User: What is the target, and where does the binder sit on it?

Expert: It is a DUF4160 domain-containing protein, possibly just one domain of it. The binder, an antibody Fv, sits mainly against a helical stretch near the C-terminus, with neighbouring loop and strand residues completing the site. All structures and binding effects here come from computation, not from experiment.

User: Here is the target sequence: MPVVLRVNGYKFWFYEADVNGPPHVHVGREGKEAKFWLDPIREARAGRFKSFELSDIKRIIEDNHAFLLAAWESEKSKHVNS

And here is the starting design: VH: EVQLVESGGGLVQPGGSLRLSCAASGFTSSRDYYHWVRQAPGKGLEWVAYIDVKFGKTYYADSVKGRFTISADTSKNTAYLQMNSLRAEDTAVYYCARPDTSKYSKLLYFSYWGQGTLVTVSS VL: DIQMTQSPSSLSASVGDRVTITCRASQSVIDLLAWYQQKPGKAPKLLIYSATRLQSGVPSRFSGSRSGTDFTLTISSLQPEDFATYYCQQYDPIRLYTFGQGTKVEIK

In silico complex, binder last:
């Protein structure tokens, strides 16, 4: 599960087990982890992040939306066939 | 049928301004991304700018940052490139390009291209 | 900045030849690489995406491969319509988009 995006100390990645659901991404910083749906953009699990951190994460996802969608689908296709 | 048509190219003096248009037709997706790619005479391709229309996010190559502005008018299915403080090295054919939005995996590369419009920056 | 270095800059070949064009990224772009074909006076045309995937409608004589930061476009048996200029393009979002300088394939 490689990190696909790093912004402002936030790391974004996908788990292999998640490839069969709707598009989503995991995000972490300082030992905290959240999950966001990508289409539409919506928090799925806030984890221990505070409200202002979740807002920042959403903004980063909007800034990188096409990339995150493409990266998720690329990761999905690698694992669906294996 | 998907079509991209650029317009607005022409001859302009250094320091001048010009606005290019890219009219899109045949696209039905709510995900609109427009790119500008230019090609100086006898040279290779150079990516210039892109807009994610849904979120209004814009991105520029370092060579044009601060001088060029990309925008879109969704009611007209048209993207624009406002070019200010033009230099001789901006002389190029300017192409409009868009991804295929039918799959997420296709969002980052250019399936559709217009015919190009020539911009000449000369004294 | 990611730089994409294509080689050769030009080549001469005959119909039926196997042609190989390489593109090297200055940093890892994973498989986020496309190949385009451009004929004089025309817009570029997408050939290959994700380093190895053939675009719909592109003949199977075209193929792409990746080894680390080295990417290869191969034309297994060159046809008259394949004389053109070829560009690689990285599309890693961190530095947005960079094209290689192009490879012109000419009639020998």
């Amino acid at each position: 599960m490689p990190v696909v995006l790093r912004v402002n100390g936030y790391k974004f990645w996908f788990y292999e087990a998640d490839v069969n659901g709707p598009p989503h991404v995991h995000v972490g910083r300082e030992g905290k982890e959240a999950k966001f749906w990508l289409d539409p953009i919506r928090e799925a699990r806030a984890g221990r992040f505070k409200s202002f951190e979740l807002s920042d994460i959403k903004r980063i996802i909007e800034d990188n939306h096409a990339f995150l969608l493409a990266a998720w689908e690329s990761e999905k296709s690698k694992h669906v066939n294996s | 049928e998907v079509q991209l048509v650029e317009s607005g190219g022409g001859l302009v003096q250094p320091g001048g301004s010009l606005r290019l248009s890219c009219a899109a037709s045949g696209f039905t997706s709510s995900r609109d991304y427009y790119h500008w790619v230019r090609q100086a005479p006898g040279k290779g391709l150079e990516w210039v700018a892109y807009i994610d229309v849904k979120f209004g996010k814009t991105y520029y190559a370092d060579s044009v940052k601060g001088r060029f502005t990309i925008s879109a008018d969704t009611s007209k299915n048209t993207a624009y490139l406002q070019m200010n403080s033009l230099r001789a090295e901006d002389t190029a054919v300017y192409y409009c390009a868009r991804p295929d939005t039918s799959k997420y995996s296709k969002l980052l590369y250019f399936s559709y291209w217009g015919q190009g419009t020539l911009v000449t920056v000369s004294s | 900045d990611i730089q994409m270095t294509q080689s050769p800059s030009s080549l001469s070949a005959s119909v039926g030849d196997r042609v190989t064009i390489t593109c090297r990224a200055s940093q890892s772009v994973i498989d986020l690489l496309a190949w385009y074909q451009q004929k004089p006076g025309k817009a570029p045309k997408l050939l290959i995406y994700s380093a190895t995937r053939l675009q719909s409608g592109v003949p199977s004589r075209f193929s792409g491969s990746r080894s680390g930061t080295d990417f290869t476009l191969t034309i297994s048996s060159l046809q008259p319509e394949d004389f053109a200029t070829y560009y690689c393009q990285q599309y890693d979002p961190i530095r947005l988009y960079t094209f290689g300088q192009g490879t012109k394939v000419e009639i020998k």

How are residues named?

Expert: H: marks the binder's heavy chain and L: its light chain, while residues without a prefix belong to the target. Numbering runs sequentially along each chain and follows no antibody scheme. Each variant is compared with the reference, meaning the best design so far.

User: H:Arg31, in CDR-H1, forms a salt bridge with Asp39 in a target loop. Does H:p.Arg31Tyr compromise binding relative to the reference?

Expert: No, it is predicted to roughly match it, so the reference stays. The tyrosine hydrogen-bonds to Asp39 and rests against Leu69, which plausibly makes up for the lost charge pair.

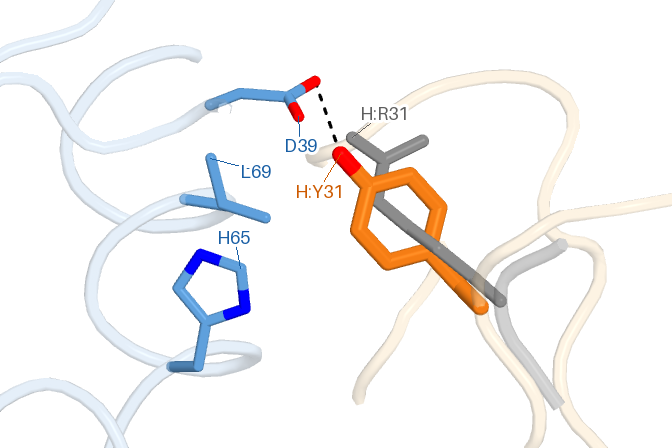
H:p.Arg31Tyr near Asp39, His65 and Leu69, with the old side chain in gray, the new one in orange and target residues in blue. Each close-up shows one of several predicted models, with close polar atoms joined by dashes; the text goes by what most predictions agree on, which may be fewer bonds.

User: H:Tyr33 in CDR-H1 lies against Ala66, and H:Phe55 in CDR-H2 against Ile41, Glu62 and His65. With H:p.Tyr33Phe and H:p.Phe55Leu together, is binding less or more avid?

Expert: Far less avid, by prediction, and no reliable bound arrangement emerges. One change removes a hydroxyl and the other an aromatic ring. Either could matter, and this variant cannot separate them.

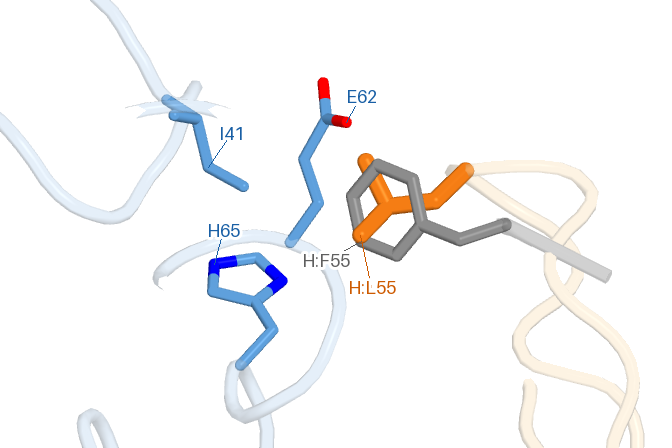
H:p.Phe55Leu with Ile41, Glu62 and His65.

User: Is H:p.Phe55Tyr, altering that same ring beside Ile41, Glu62 and His65, likely to make the binder stickier?

Expert: No, predicted binding is about unchanged, and the change is not kept. Tyrosine preserves those contacts and hydrogen-bonds to the Ile41 backbone. Nearby, H:Lys57 gains a salt bridge with Glu62, and H:Tyr59 leans on Asp63. The ring seems to do the useful work, and the extra contacts bring no clear benefit.

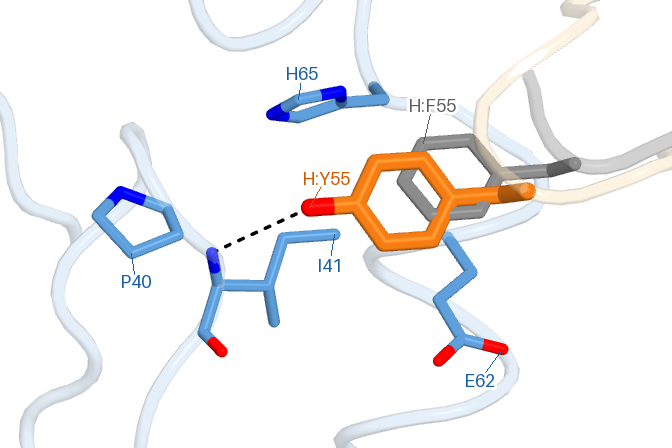
H:p.Phe55Tyr with Pro40, Ile41, Glu62 and His65.

User: L:Ile94, in CDR-L3, has no consistent contact with the target. Is the L:p.Ile94Phe variant a weaker or stronger partner?

Expert: Apparently neither, in the model, so the reference stands. The phenylalanine reaches Leu5 and Asn64, but these contacts may be too peripheral to matter.

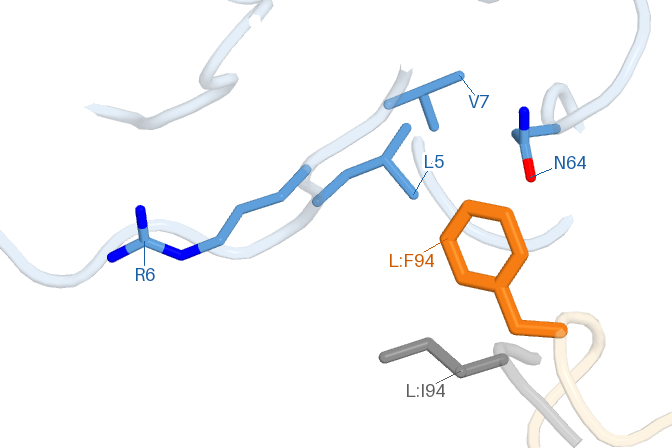
L:p.Ile94Phe with Leu5, Arg6, Val7 and Asn64.

User: H:Tyr104, in CDR-H3, nestles among Pro23, Asp39, Leu69, Trp72 and Glu73. It hydrogen-bonds to Asp39 and, through its backbone, to Glu73. Give me a call on H:p.Tyr104Lys: keep, cut, or indifferent?

Expert: Cut; predicted binding worsens greatly, and the binder cannot be placed with confidence. Lysine might seem suited to the acidic neighbours, but a flexible chain probably cannot replace a broad ring among proline, leucine and tryptophan.

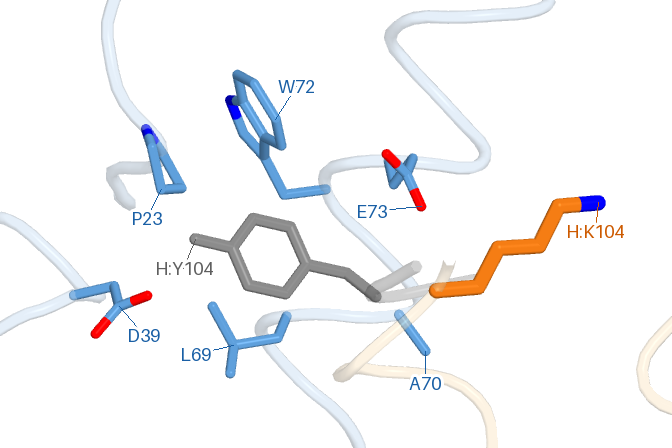
H:p.Tyr104Lys overlaid on the reference's pose, with Pro23, Asp39, Leu69, Ala70, Trp72 and Glu73.

User: H:Asp52, in CDR-H2, only grazes Glu62 and His65. Does H:p.Asp52His compromise binding?

Expert: Yes, it is predicted to, and the docking becomes uncertain. Such faint contacts do not explain the loss. The small aspartate may help shape its loop, or there may be little room for a ring.

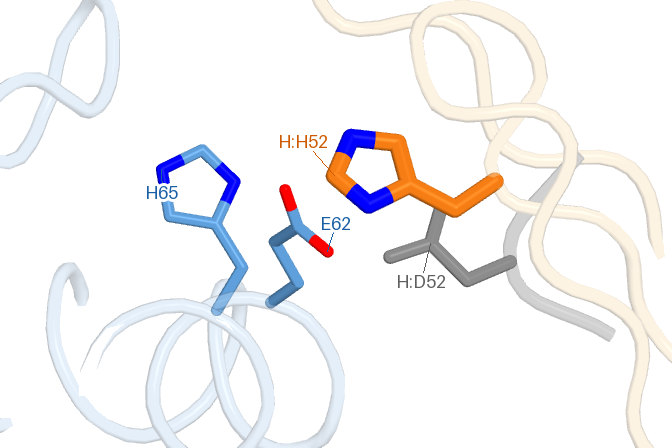
H:p.Asp52His with Glu62 and His65.

User: Back to H:Arg31 and its salt bridge with Asp39. Does the H:p.Arg31Lys variant bind less or more avidly?

Expert: Much less avidly, the prediction says, with no dependable pose. Since neutral tyrosine is tolerated and lysine is not, positive charge alone is not what this position needs. Arginine and tyrosine both offer a flat group that donates hydrogen bonds, which may be the shared requirement.

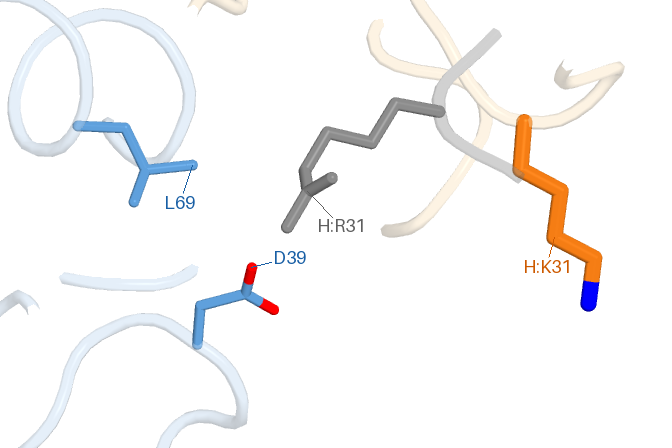
H:p.Arg31Lys overlaid on the reference's pose, with Asp39 and Leu69.

User: Is H:p.Asp52Tyr, replacing the aspartate that skims Glu62 and His65, likely to make the binder stickier?

Expert: No, it is predicted to be far less sticky, and the complex is left unresolved. Tyrosine is bulkier than histidine and fares worse, which fits crowding, though losing the aspartate itself could also contribute.

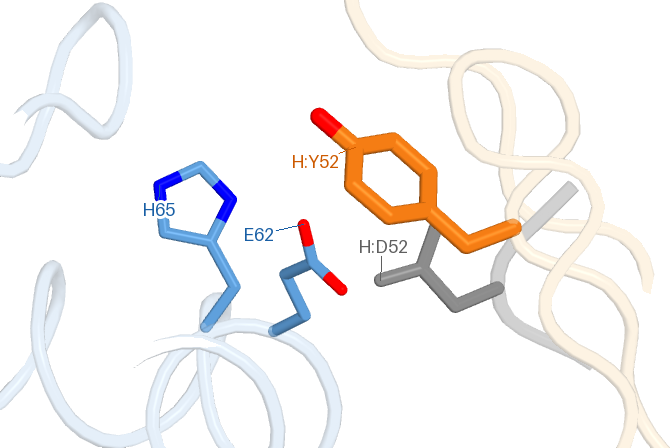
H:p.Asp52Tyr with Glu62 and His65.

User: H:Tyr33 rests on Ala66. Is the H:p.Tyr33Ile variant a weaker or stronger partner?

Expert: Weaker, it appears from the model, which finds no convincing placement. Alanine leaves the helix surface low, and a shorter, branched residue may cover it poorly. The hydroxyl could matter too, as both variants lacking it lose ground.

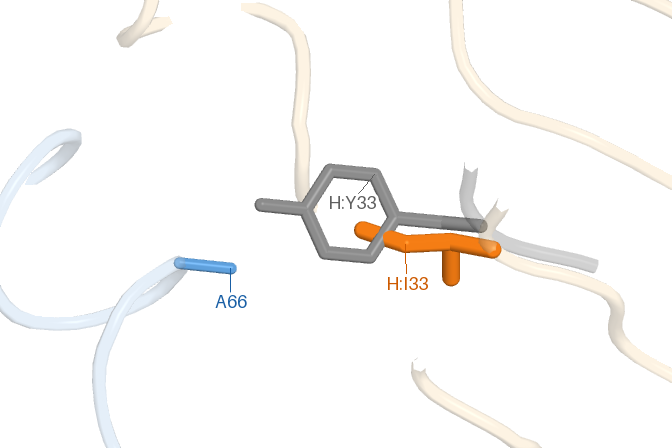
H:p.Tyr33Ile with Ala66.

User: L:Pro93, in CDR-L3, presses against Phe67. Keep, cut, or indifferent on L:p.Pro93Ala?

Expert: Keep; predicted binding improves, and this becomes the reference. Alanine only brushes Phe67, so direct contact does not explain the gain. Removing proline's backbone constraint may let the loop settle more comfortably.

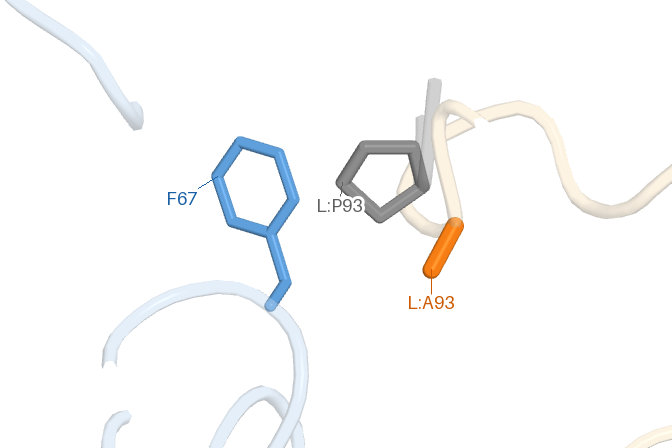
L:p.Pro93Ala with Phe67.

User: In CDR-H3, H:Tyr104 fills its niche between Pro23, Asp39, Leu69, Trp72 and Glu73, while H:Leu107 covers Ala66 and Leu69. Do H:p.Tyr104Ser and H:p.Leu107Arg together compromise binding?

Expert: Yes, severely in the prediction, and no trustworthy pose remains. Serine gives up the ring, and arginine brings charge to a nonpolar patch. Both are plausible causes, but their shares are unknown.

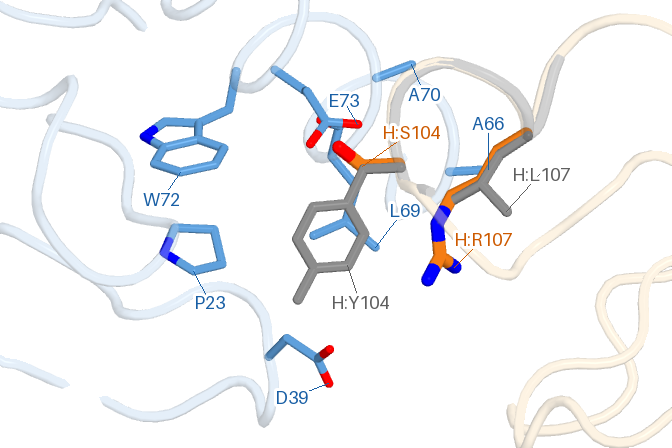
H:p.Tyr104Ser and H:p.Leu107Arg overlaid on the reference's pose, with Pro23, Asp39, Ala66, Leu69, Ala70, Trp72 and Glu73.

User: H:Arg31 still pairs with Asp39, and L:Asp92 in CDR-L3 has only a glancing contact with Phe67. Does combining H:p.Arg31Tyr with L:p.Asp92Asn give less or more avid binding?

Expert: More avid, as predicted, and both changes enter the reference. H:Tyr31 hydrogen-bonds to Asp39 and lies against it, His65 and Leu69. L:Asn92 remains at the fringe of Phe67, and L:Ile94 loses a contact it had acquired with Leu5.

Shedding a negative charge may help near this acid-rich helix. However, the asparagine is not tested alone, and the tyrosine was neutral in an earlier background, so the credit belongs to the pair.

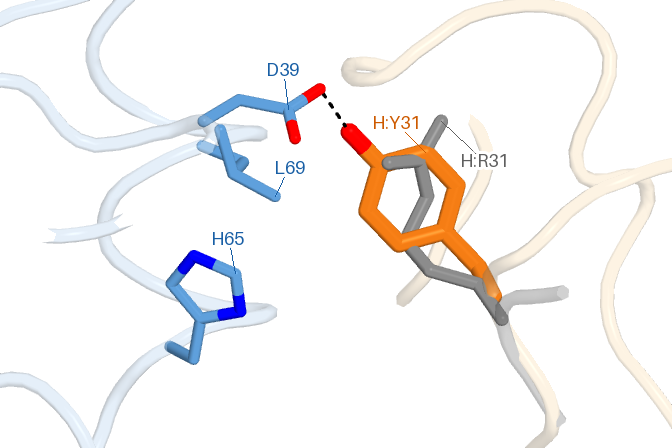
H:p.Arg31Tyr with Asp39, His65 and Leu69.

User: H:Asp52 sits at the edge of Glu62 and His65. H:Ser105, in CDR-H3, touches Glu73 and hydrogen-bonds to it through both side chain and backbone. Are H:p.Asp52Arg and H:p.Ser105Val together likely to make the binder stickier?

Expert: No, the expectation is less sticky, so neither is kept. H:Arg52 just reaches His65 and forms no salt bridge with Glu62. H:Val105 contacts Ala70, Glu73 and Ser74 and keeps the backbone bond, but has no hydroxyl for the other. H:Tyr31 also loses its packing against Asp39, and H:Tyr59 its bond to the Asp63 backbone. Either change could be responsible.

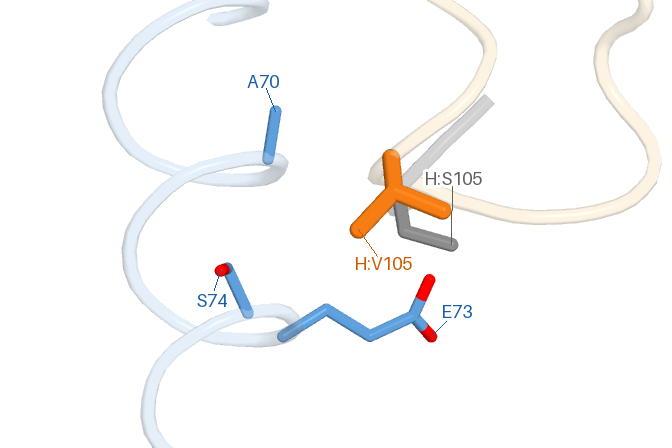
H:p.Ser105Val with Ala70, Glu73 and Ser74.

User: H:Leu108, in CDR-H3, lies across Ala66, Phe67 and Ala70. Is the H:p.Leu108Ile variant a weaker or stronger partner?

Expert: Stronger, it appears from the prediction, and it becomes the reference. Isoleucine touches the same residues, but the surroundings shift. H:Lys57 gains a salt bridge with Glu62, and H:Tyr59 trades its bond to the Asp63 backbone for packing and a hydrogen bond with the side chain. H:Tyr31 no longer packs against Asp39, nor L:Ile94 against Phe67. Branching closer to the backbone may seat the loop better on this shallow nonpolar patch.

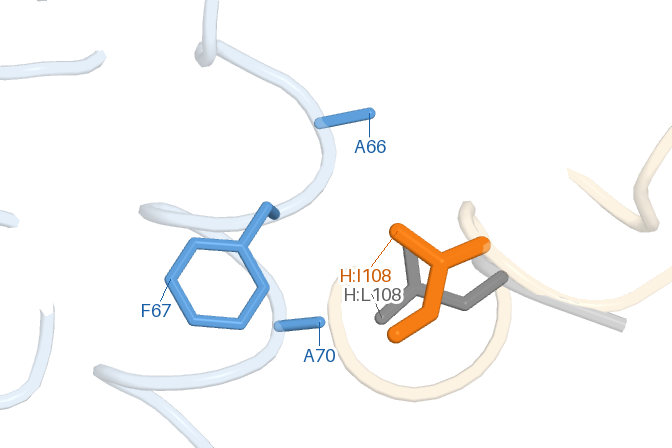
H:p.Leu108Ile with Ala66, Phe67 and Ala70.

User: H:Leu107 covers Ala66 and Leu69. What is the call on H:p.Leu107Phe?

Expert: Indifferent; predicted binding is about flat, and leucine stays. Phenylalanine meets the same residues, suggesting that the patch accepts a larger hydrophobic group without rewarding it.

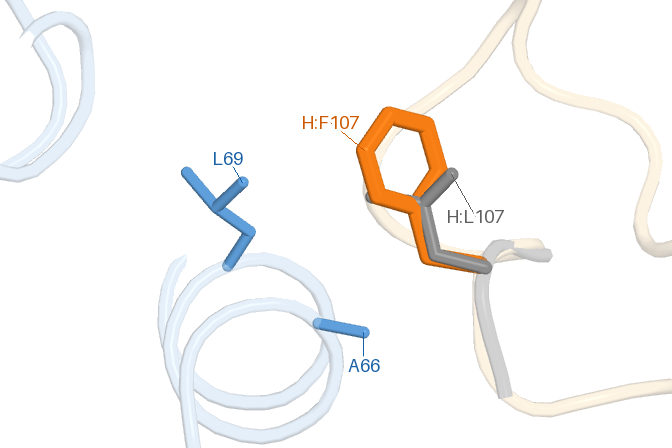
H:p.Leu107Phe with Ala66 and Leu69.

User: Which design is best overall?

Expert: The one carrying H:p.Arg31Tyr, H:p.Leu108Ile, L:p.Asp92Asn and L:p.Pro93Ala. It is predicted to bind far better than the start, with a confidently modelled interface.

Its sequence is: VH: EVQLVESGGGLVQPGGSLRLSCAASGFTSSYDYYHWVRQAPGKGLEWVAYIDVKFGKTYYADSVKGRFTISADTSKNTAYLQMNSLRAEDTAVYYCARPDTSKYSKLIYFSYWGQGTLVTVSS VL: DIQMTQSPSSLSASVGDRVTITCRASQSVIDLLAWYQQKPGKAPKLLIYSATRLQSGVPSRFSGSRSGTDFTLTISSLQPEDFATYYCQQYNAIRLYTFGQGTKVEIK

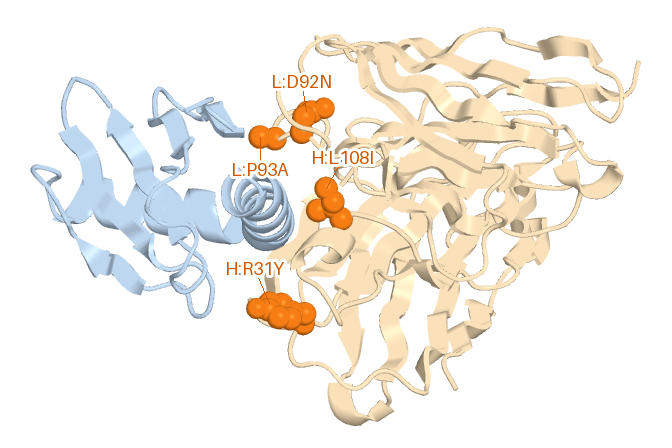
The whole final complex, with the target in pale blue, the binder in pale orange and side chains that differ from the start as orange spheres.

User: What does this target want from a binder?

Expert: The predictions favor nonpolar cover for the helix face formed by Ala66, Phe67, Leu69 and Ala70. That comes from H:Tyr33, leucine or phenylalanine at H:107, and isoleucine in preference to leucine at H:108. They also favor H:Tyr104 in the niche by Pro23 and Trp72, and an aromatic ring at H:55 beside Ile41 and His65.

The surrounding acids take polar partners: H:Tyr31 and H:Tyr104 for Asp39, H:Lys57 for Glu62 and Asp63, H:Tyr59 for Asp63, and H:Ser105 for Glu73.

On the light chain, the models favor L:Ala93, with L:Asn92 supported only alongside H:Tyr31. L:Ile30 and L:Leu32 extend the nonpolar cover toward Val4 and Ala71, and L:Tyr91 touches Phe67 while hydrogen-bonding to Asn64, though none of these three is varied. Framework residue L:Arg66 lies near Lys78, a possible repulsion that is also untested.

The predictions argue against lysine at H:31 or H:104, isoleucine at H:33, and bulky replacements for H:Asp52. An acidic neighbour is not reason enough to add a positive charge, and extra contacts alone do not guarantee better predicted binding.